# Substitutions in an antibody Fv against a DUF4326 protein

The surface covered by this antibody lay on a DUF4326 domain-containing protein from Actinomycetes. It combined a helical face rich in alanine, short strands bearing a tryptophan and a methionine, and a loop with two adjacent aspartates.

Target sequence: MTPRQIALDTEPRRLQRRRTKGWRAPASAVYVGRGSRWGNPFMLAPAASQRGGLLDMWAVEYKGRKLGRWDDSAAARADAVDRYSRWIRETGQADLVAQARRELAGRDLMCWCKTTDPCHADVLLRLANGGRA

Starting Fv: VH: QVQLQQSGPRLVRPSQTLSLTCAISGDSITSGVSILSWIRQSPSRGLEWLGRTIYSVSPYNDYAVSVKSRITVNPDTSRNQFTLQLNSVTPEDTALYYCARSSQDSQGRELDYWGQGTLVTVSS VL: QSALTQPASVSGSPGQSITISCTGTSSNIGKHNLVSWYQQHPDKAPKVLLYDMSERPSGVSSRFSGSKSGNTASLTISGLQAEDQADYHCSSHARDSPYVFGGGTKLTVL

This is the structural model for those sequences.
């Protein structure tokens, strides 16, 4: 049964997966975080603004390569999401995109990120439900 | 190249909402990560960061503790602008208001583009 | 009461070098180099002079330089010129805010 039934009367949304007692994932929600095929390959790592200095910045990494550096983690997360959005539209990800449209359409998407934080799940929501990534 | 142009009222009565708009030209809010801030300046407090919206695919909003309960910053990607709403103003909110941008080149460290400033007076 | 302390005013004669200080804490100055300096002429918006403690954006004169000692960042202006007369603001990253500012320094050129 798809979440787009009028009786539910809600659009698919991002959910935060939680460890609190009593919290249960909705049966139709799909985990899209790290370790799943839907995970964002652009990850955050501590970085320094100066060689040999304090780890006062955040880098965005892809397959071990540092790409962008930011003075705070929210900006770095936004950069990782932007890079994910561009990456998933490349021809090498065509099969993944087709899979997302088949499997994620109409479903809530779940990650450990706070729902107010930048997250690649927003890209997947738009992509799977007939939008642009 | 990039320019920020502000608009909005210069006089606001106490308890009302201060609303300002900052239009961006020469670059798009959606071309990479955009970090868009509101700052105000007064003789007594100097420059004071109020809040920002960080936009890439969706907005992430971050606000100064001093105004967190009263402030909203919103991007409008279709018009390439962003807004400030500051609720329940008092005469202490009288200041010169600036919008500012930290581009992807500055990586969040400095505010490299500023609007022209809007002097807002809160008075009955 | 600013999180970063600057002198209220400094003065110098054309051709001299002057230094403007910006003092904070270990957490907002001492342990990182995420300090910026802004120049503000009367009735104008601030303009960035330095970022990352000492880096100059394209188009900023090499007469402007920055450094840090302990919890104090310093802006040095060499070869002082009349057009350098302005307000100068430091800013840094703090635990609770991505931008905190000093109180500003008014530079008077003789």
């Amino acid at each position: 049964m798809t979440p787009r039934q009028i009786a539910l009367d809600t659009e698919p949304r991002r959910l935060q997966r939680r460890r609190t007692k009593g919290w249960r994932a909705p049966a139709s929600a799909v985990y899209v975080g790290r370790g799943s095929r839907w995970g964002n390959p652009f990850m955050l790592a501590p970085a320094a603004s100066q060689r040999g200095g304090l780890l006062d910045m955040w880098a965005v990494e892809y397959k071990g390569r540092k790409l962008g550096r930011w003075d705070d983690s929210a900006a770095a997360r936004a950069d990782a999401v932007d890079r994910y959005s561009r990456w998933i539209r490349e021809t090498g990800q065509a099969d993944l995109v087709a899979q997302a449209r088949r499997e994620l359409a109409g479903r809530d998407l779940m990650c450990w990120c706070k729902t107010t934080d930048p997250c690649h799940a927003d890209v997947l929501l738009r992509l799977a439900n007939g939008g642009r990534a | 190249q990039v320019q920020l142009q502000q608009s909005g009222p210069r006089l606001v009565r106490p308890s009302q909402t201060l609303s300002l708009t900052c239009a961006i030209s020469g670059d798009s809010i959606t071309s990479g990560v955009s970090i868009l801030s509101w700052i105000r300046q007064s003789p007594s407090r100097g420059l004071e960061w109020l809040g920002r919206t960080i936009y890439s695919v969706s907005p992430y909003n971050d606000y100064a503790v001093s105004v967190k309960s009263r402030i909203t910053v919103n991007p409008d990607t279709s018009r390439n602008q962003f807004t400030l709403q500051l609720n329940s103003v008092t005469p202490e909110d009288t200041a010169l208001y600036y919008c500012a941008r930290s581009s992807q080149d500055s990586q969040g460290r400095e505010l490299d583009y500023w609007g022209q400033g809007t002097l807002v007076t809160v008075s009955s | 009461q600013s999180a970063l302390t600057q002198p209220a005013s400094v003065s110098g004669s054309p051709g001299q070098s002057i230094t403007i200080s910006c003092t904070g804490t270990s957490s907002n100055i001492g342990k990182h180099n995420l300090v910026s300096w802004y120049q503000q002429h009367p009735d104008k918006a601030p303009k960035v002079l330095l970022y990352d403690m000492s880096e100059r954006p394209s188009g900023v004169s090499s007469r402007f330089s920055g450094s840090k000692s302990g919890n104090t960042a310093s802006l040095t202006i060499s070869g002082l010129q009349a057009e350098d007369q302005a307000d100068y603001h430091c800013s840094s990253h703090a635990r609770d805010s991505p931008y905190v500012f000093g109180g500003g320094t008014k530079l008077t050129v003789l």

All structures and binding outcomes here are computed predictions, not measurements. Binder residues carry H: or L: for the heavy or light chain, target residues have no prefix, and numbering runs sequentially along each chain.

At the start, CDR-H1 lay against W70, CDR-H2 covered the helical face around A74 and A78, and H:R52 formed a salt bridge with D72. CDR-H3 met R69, W70 and D71, while CDR-L1 reached S49, Q50, L54 and M57. Each candidate was built from the incumbent, the best design so far, and replaced it only if it ranked higher.

## Candidate 1: H:R109H/L:L34H

For H:R109H/L:L34H, the predicted outcome was a loss of affinity. H:R109 in CDR-H3 had rested against M57 and D71, and L:L34 in CDR-L1 against S49 and M57. Histidine is shorter than arginine and more polar than leucine, so the pair may have covered the methionine poorly, although the candidate could not be placed reliably.

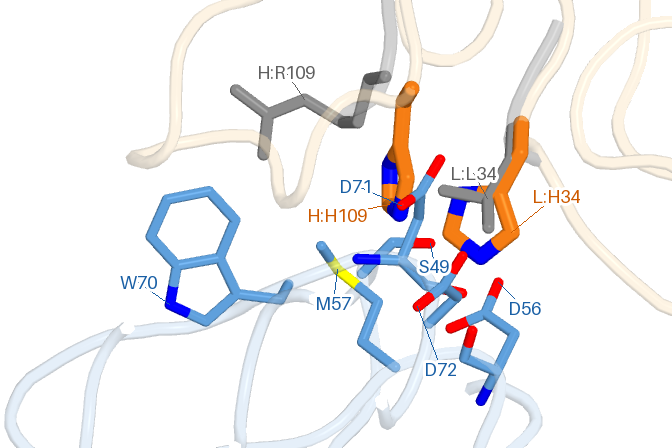
H:R109H/L:L34H laid onto the incumbent's pose near S49, M57 and D71, with old side chains gray, new ones orange and target residues blue. These views use one predicted model apiece and draw its polar contacts as dashes; only those that persist from model to model count as bonds in the text.

## Candidate 2: H:I35T/H:R109D

Carrying H:I35T/H:R109D, the binder was predicted to bind much like the incumbent. In CDR-H1, H:I35 had packed against W70, whereas threonine hydrogen-bonded to R65. H:D109 left M57 and D71 and only grazed R65 and K66. The pose had changed, so the tie did not show that these polar residues suited the original site. The starting design was retained.

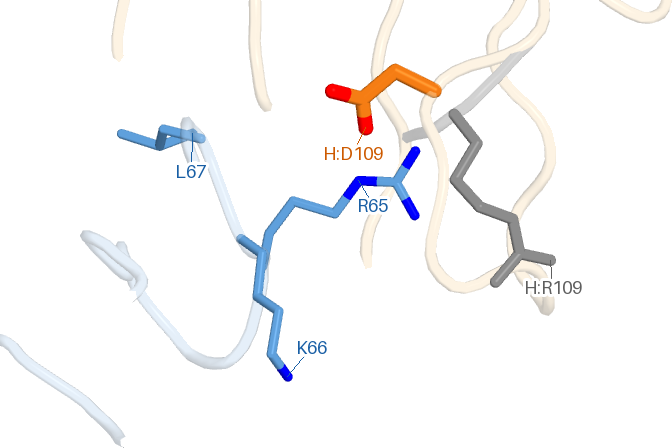
H:R109D near R65, K66 and L67, with the old binder laid onto the new pose.

## Candidate 3: H:R52W/H:Q107M

The H:R52W/H:Q107M variant was strongly detrimental to predicted binding. Tryptophan could not reproduce the salt bridge from H:R52 in CDR-H2 to D72, and methionine removed the amide of H:Q107, which had lain against R69 from CDR-H3. The lost charge pairing was a plausible cause, but no dependable pose emerged and neither substitution was tested alone.

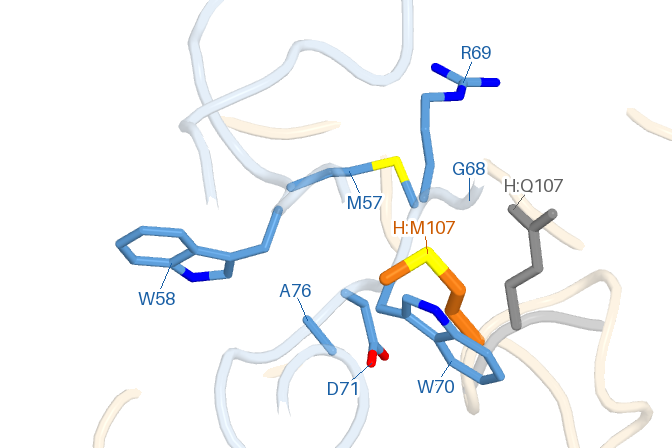
H:Q107M laid onto the incumbent's pose near R69, W70 and D71.

## Candidate 4: L:M53V

Introducing L:M53V gave much tighter predicted binding. This CDR-L2 methionine had made no consistent target contact, and valine only brushed Q50, so the contacts did not explain the gain. A compact, β-branched residue may have steadied the loop. The candidate became the incumbent.

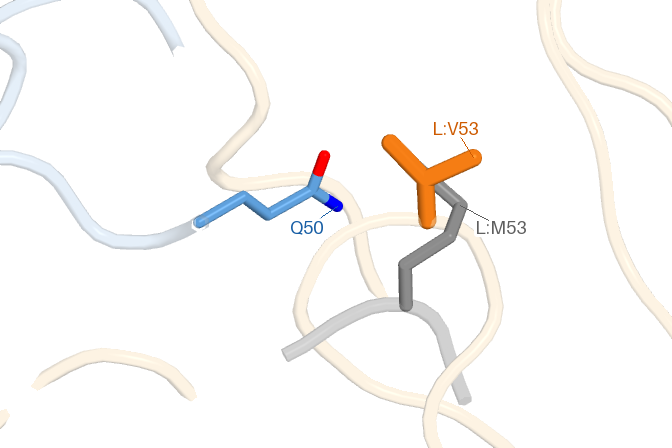
L:M53V beside Q50.

## Candidate 5: H:S58D/L:H93I

For H:S58D/L:H93I, the prediction was a large loss of affinity. L:H93 in CDR-L3 had packed against D71 and hydrogen-bonded to it, a bond the isoleucine side chain cannot make. H:S58 in CDR-H2 had lightly touched D122, where another aspartate risked repulsion. Either change could have been responsible, and the new pose was too uncertain to interpret.

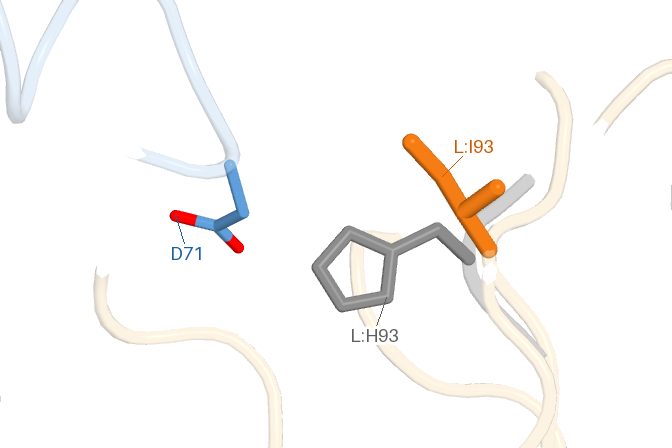
L:H93I laid onto the incumbent's pose beside D71.

## Candidate 6: H:Q107G

With H:Q107G, the binder was expected to bind less well than the incumbent. The glutamine had hydrogen-bonded to R69 and packed against R69 and W70. Glycine kept only the backbone-to-backbone hydrogen bond with D71, and the bond from L:N33 to Q50 also disappeared. In this background, the side chain apparently did useful work.

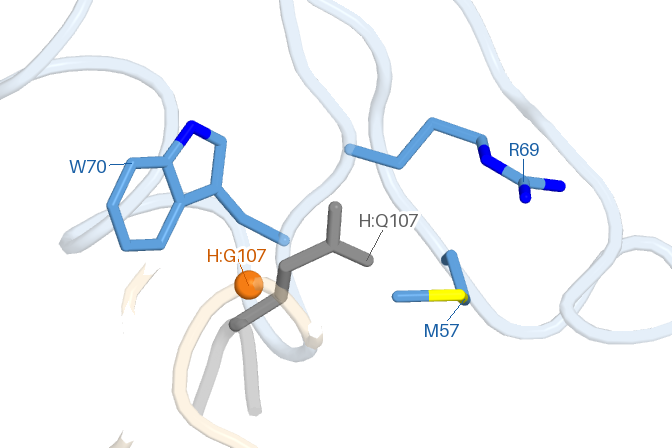
H:Q107G with M57, R69 and W70.

## Candidate 7: H:R109K/L:K31F

The computed verdict on H:R109K/L:K31F was strongly unfavorable. H:R109 had packed against M57 despite the nearby positive charge of R69, whereas lysine only skimmed M57 and D71. In CDR-L1, L:F31 touched L54 as faintly as L:K31 had. W70 lost its contact with H:Q107 and gained one with H:Q104. Poorer coverage of M57 may have mattered, but the two substitutions could not be separated.

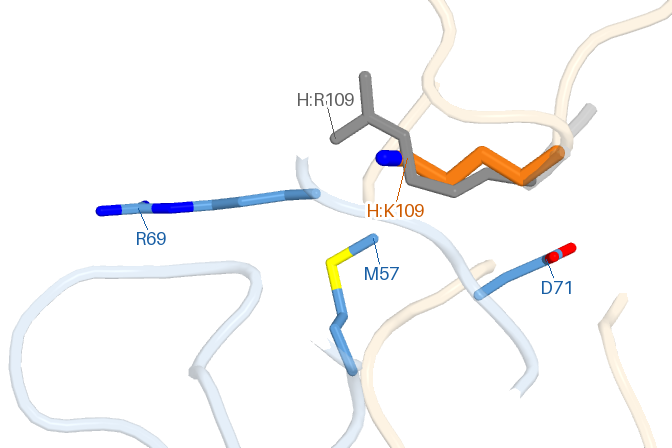
H:R109K with M57, R69 and D71.

## Candidate 8: H:Q107G/L:V53L

Introducing H:Q107G/L:V53L led to much looser modelled binding. Glycine again gave up R69 and W70, and L:N33 lost its bond to Q50, although H:R109 gained packing against D71. Leucine, like valine, merely grazed Q50. The drop exceeded that for H:Q107G alone, suggesting that valine suited this CDR-L2 position for reasons beyond direct contact.

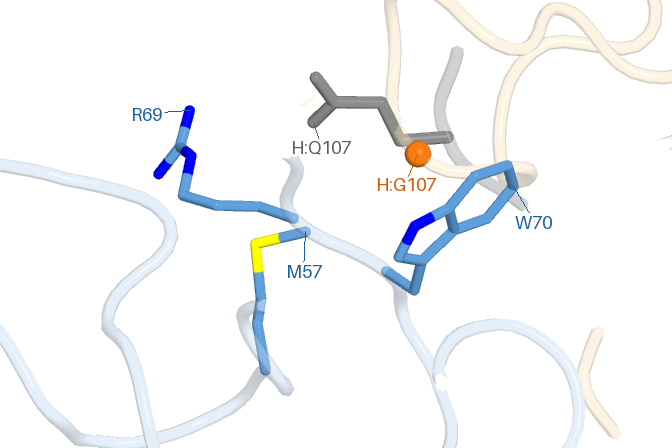
H:Q107G near M57, R69 and W70.

## Candidate 9: H:G32E

For H:G32E, the computed outcome was a large fall in affinity. This CDR-H1 glycine had sat just within reach of D82 and R86. The variant had no trustworthy pose, but glutamate may have crowded the site, repelled D82 or disturbed a loop shape that depended on glycine.

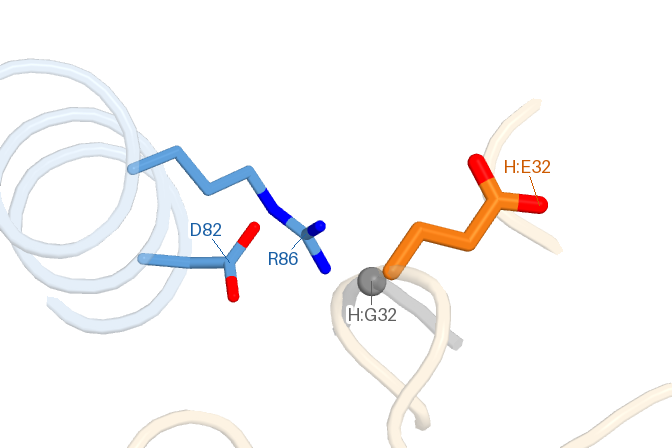
H:G32E with D82 and R86.

## Candidate 10: L:D52Y/L:H93K

Carrying L:D52Y/L:H93K, the binder was predicted to bind better than the incumbent. L:D52 in CDR-L2 had made a backbone hydrogen bond to Q50. Tyrosine instead packed against S49 and D56 and hydrogen-bonded to D56. L:K93 bonded to the backbone of D71, replacing the histidine's contacts with that residue.

Elsewhere, L:E55 gained a salt bridge with R51, H:S106 met R69 as H:Q107 lost its packing, and H:D62 no longer sat close to the like-charged D72. Removing an acid and adding a base plausibly suited this aspartate-rich surface. Both substitutions were carried forward, their separate contributions unknown.

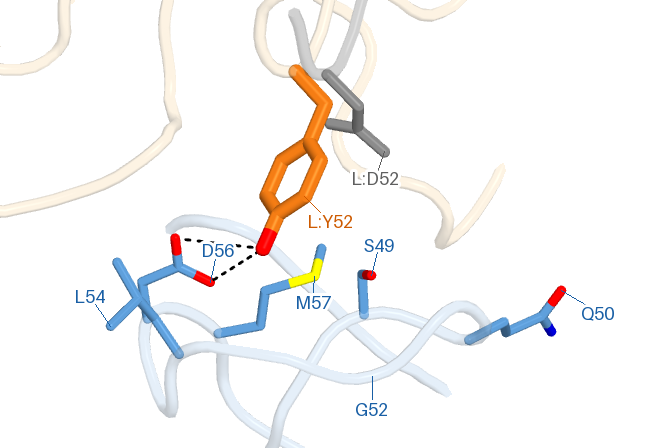
L:D52Y with S49, Q50 and D56.

## Candidate 11: H:S106D

The H:S106D substitution proved inconsequential for predicted affinity. In CDR-H3, serine had lain against G68 and R69. Aspartate lay against Q50 instead, while H:Q104 gained a hydrogen bond to the R69 backbone. The exchanges may have balanced, and the incumbent stayed.

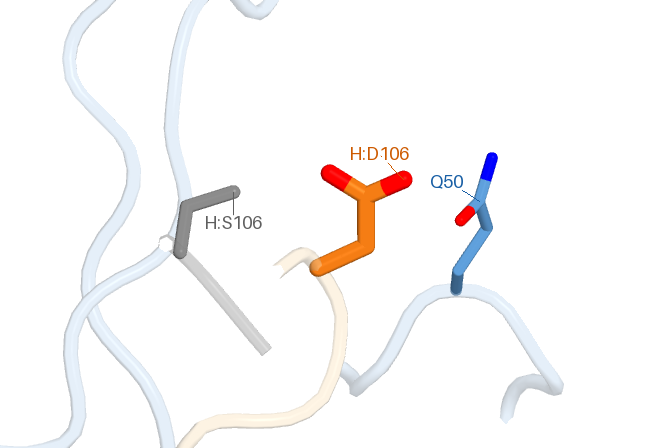
H:S106D beside Q50, with the old binder laid onto the new pose.

## Candidate 12: H:Q107G/L:Y52L

Introducing H:Q107G/L:Y52L tightened predicted binding. By now H:Q107 only brushed Q50, M57 and R69, and glycine restored the backbone-to-backbone bond with D71. Leucine kept the tyrosine's packing against S49 but not its contacts with D56. L:K93 gained a salt bridge with D72, while L:E55 lost its bridge with R51 and H:S106 its packing against R69.

Unlike in candidates 6 and 8, the glutamine had little to lose, which may explain the different result, though the leucine could also have contributed. This candidate became the incumbent.

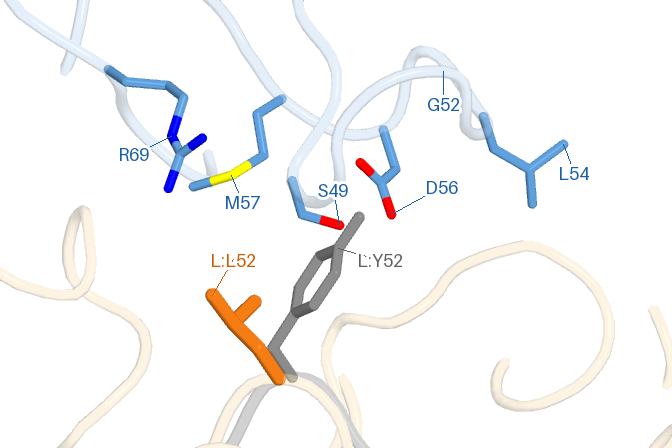
L:Y52L with S49, D56 and M57.

## Candidate 13: H:G108I

For H:G108I, the expected outcome was reduced affinity. The CDR-H3 glycine had lightly touched W70 and D71. Isoleucine packed against M57, and H:Y60 gained a hydrogen bond to D122, but packing was lost between H:I54 and A75, H:Y60 and A74, and H:Q104 and W70. The added bulk seemed to unsettle the rest of the heavy-chain interface.

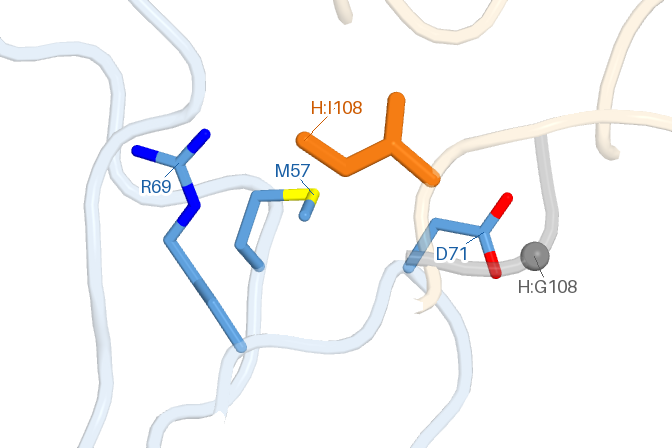
H:G108I with M57, R69 and D71.

## Candidate 14: H:G108D/L:N33G

With H:G108D/L:N33G, the binder was modelled as binding far worse than the incumbent. Aspartate brought a negative charge into marginal contact with R69 and D71, while glycine in CDR-L1 lost the hydrogen bonds from L:N33 to Q50 and D56. H:G107 lost its bond with D71, L:L52 left S49, and L:K93 switched its salt bridge from D72 to D56. New packing of H:R109 against D71 evidently did not compensate. Either substitution could have driven the rearrangement.

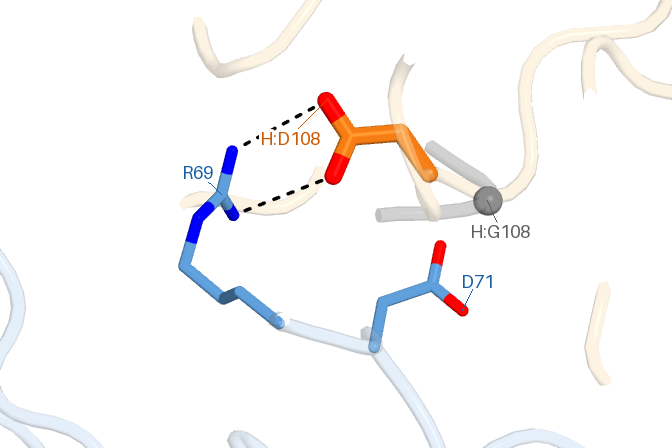
H:G108D with R69 and D71.

## Candidate 15: H:G108V

The H:G108V variant was detrimental to computed binding. Valine only grazed M57 and D71, in place of glycine's light contact with W70 and D71. H:R109 gained packing against D71, but L:K93 lost its bridge with D72. As with isoleucine, H:I54 came off A75 and H:Q104 off W70, suggesting that even a smaller branched side chain fitted poorly.

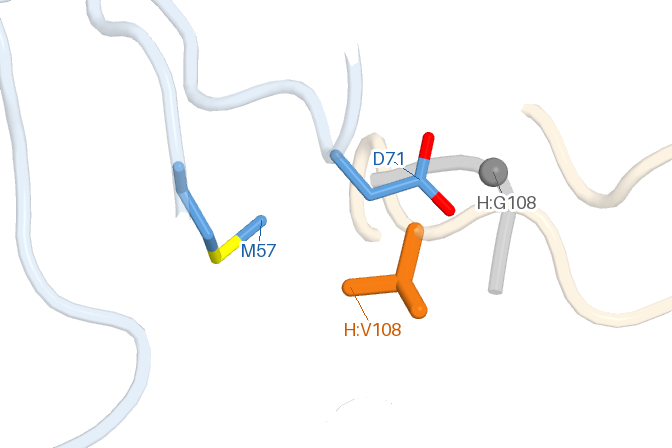
H:G108V with M57 and D71.

## The final design: H:Q107G/L:D52L/L:M53V/L:H93K

Candidate 12 was the best overall. It ranked far above the start in predicted binding, and its interface was modelled with confidence.

Final Fv: VH: QVQLQQSGPRLVRPSQTLSLTCAISGDSITSGVSILSWIRQSPSRGLEWLGRTIYSVSPYNDYAVSVKSRITVNPDTSRNQFTLQLNSVTPEDTALYYCARSSQDSGGRELDYWGQGTLVTVSS VL: QSALTQPASVSGSPGQSITISCTGTSSNIGKHNLVSWYQQHPDKAPKVLLYLVSERPSGVSSRFSGSKSGNTASLTISGLQAEDQADYHCSSKARDSPYVFGGGTKLTVL

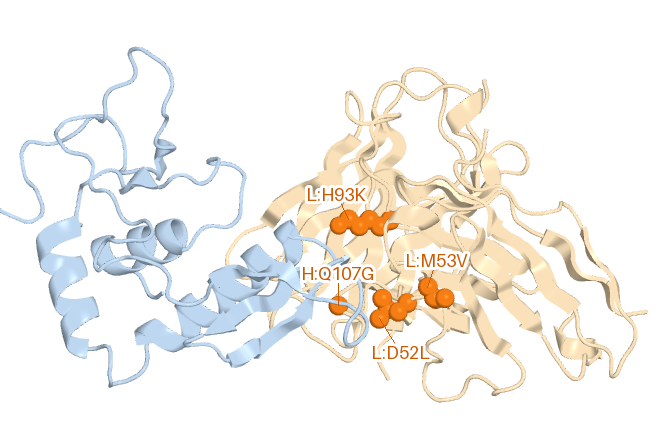
The whole final complex, with the target pale blue, the binder pale orange and side chains that differ from the start as orange spheres.

The predictions favored a binder that covered W70 and the helical face with largely nonpolar side chains: H:V33 and H:I35 on the tryptophan, assisted by H:Q104, and H:I54, H:V57 and H:Y60 across A74, A75, V81 and V123. The acidic loop was met by bases, with H:R109 paired to D71 and both H:R52 and L:K93 to D72. These preferences rested on modelled contacts and paired substitutions rather than isolated tests.

In the light chain, the favored design placed leucines at L:34 and L:52 against M57 and S49, a hydrogen-bonding asparagine at L:33 by Q50 and D56, and a compact valine at L:53. Glycine was preferred at H:32 and H:108, but at H:107 only alongside the later light-chain changes. The predictions argued against glutamate at H:32, branched side chains at H:108, longer ones at L:53, and combinations that gave D71 or D72 a nonpolar partner in place of a polar one.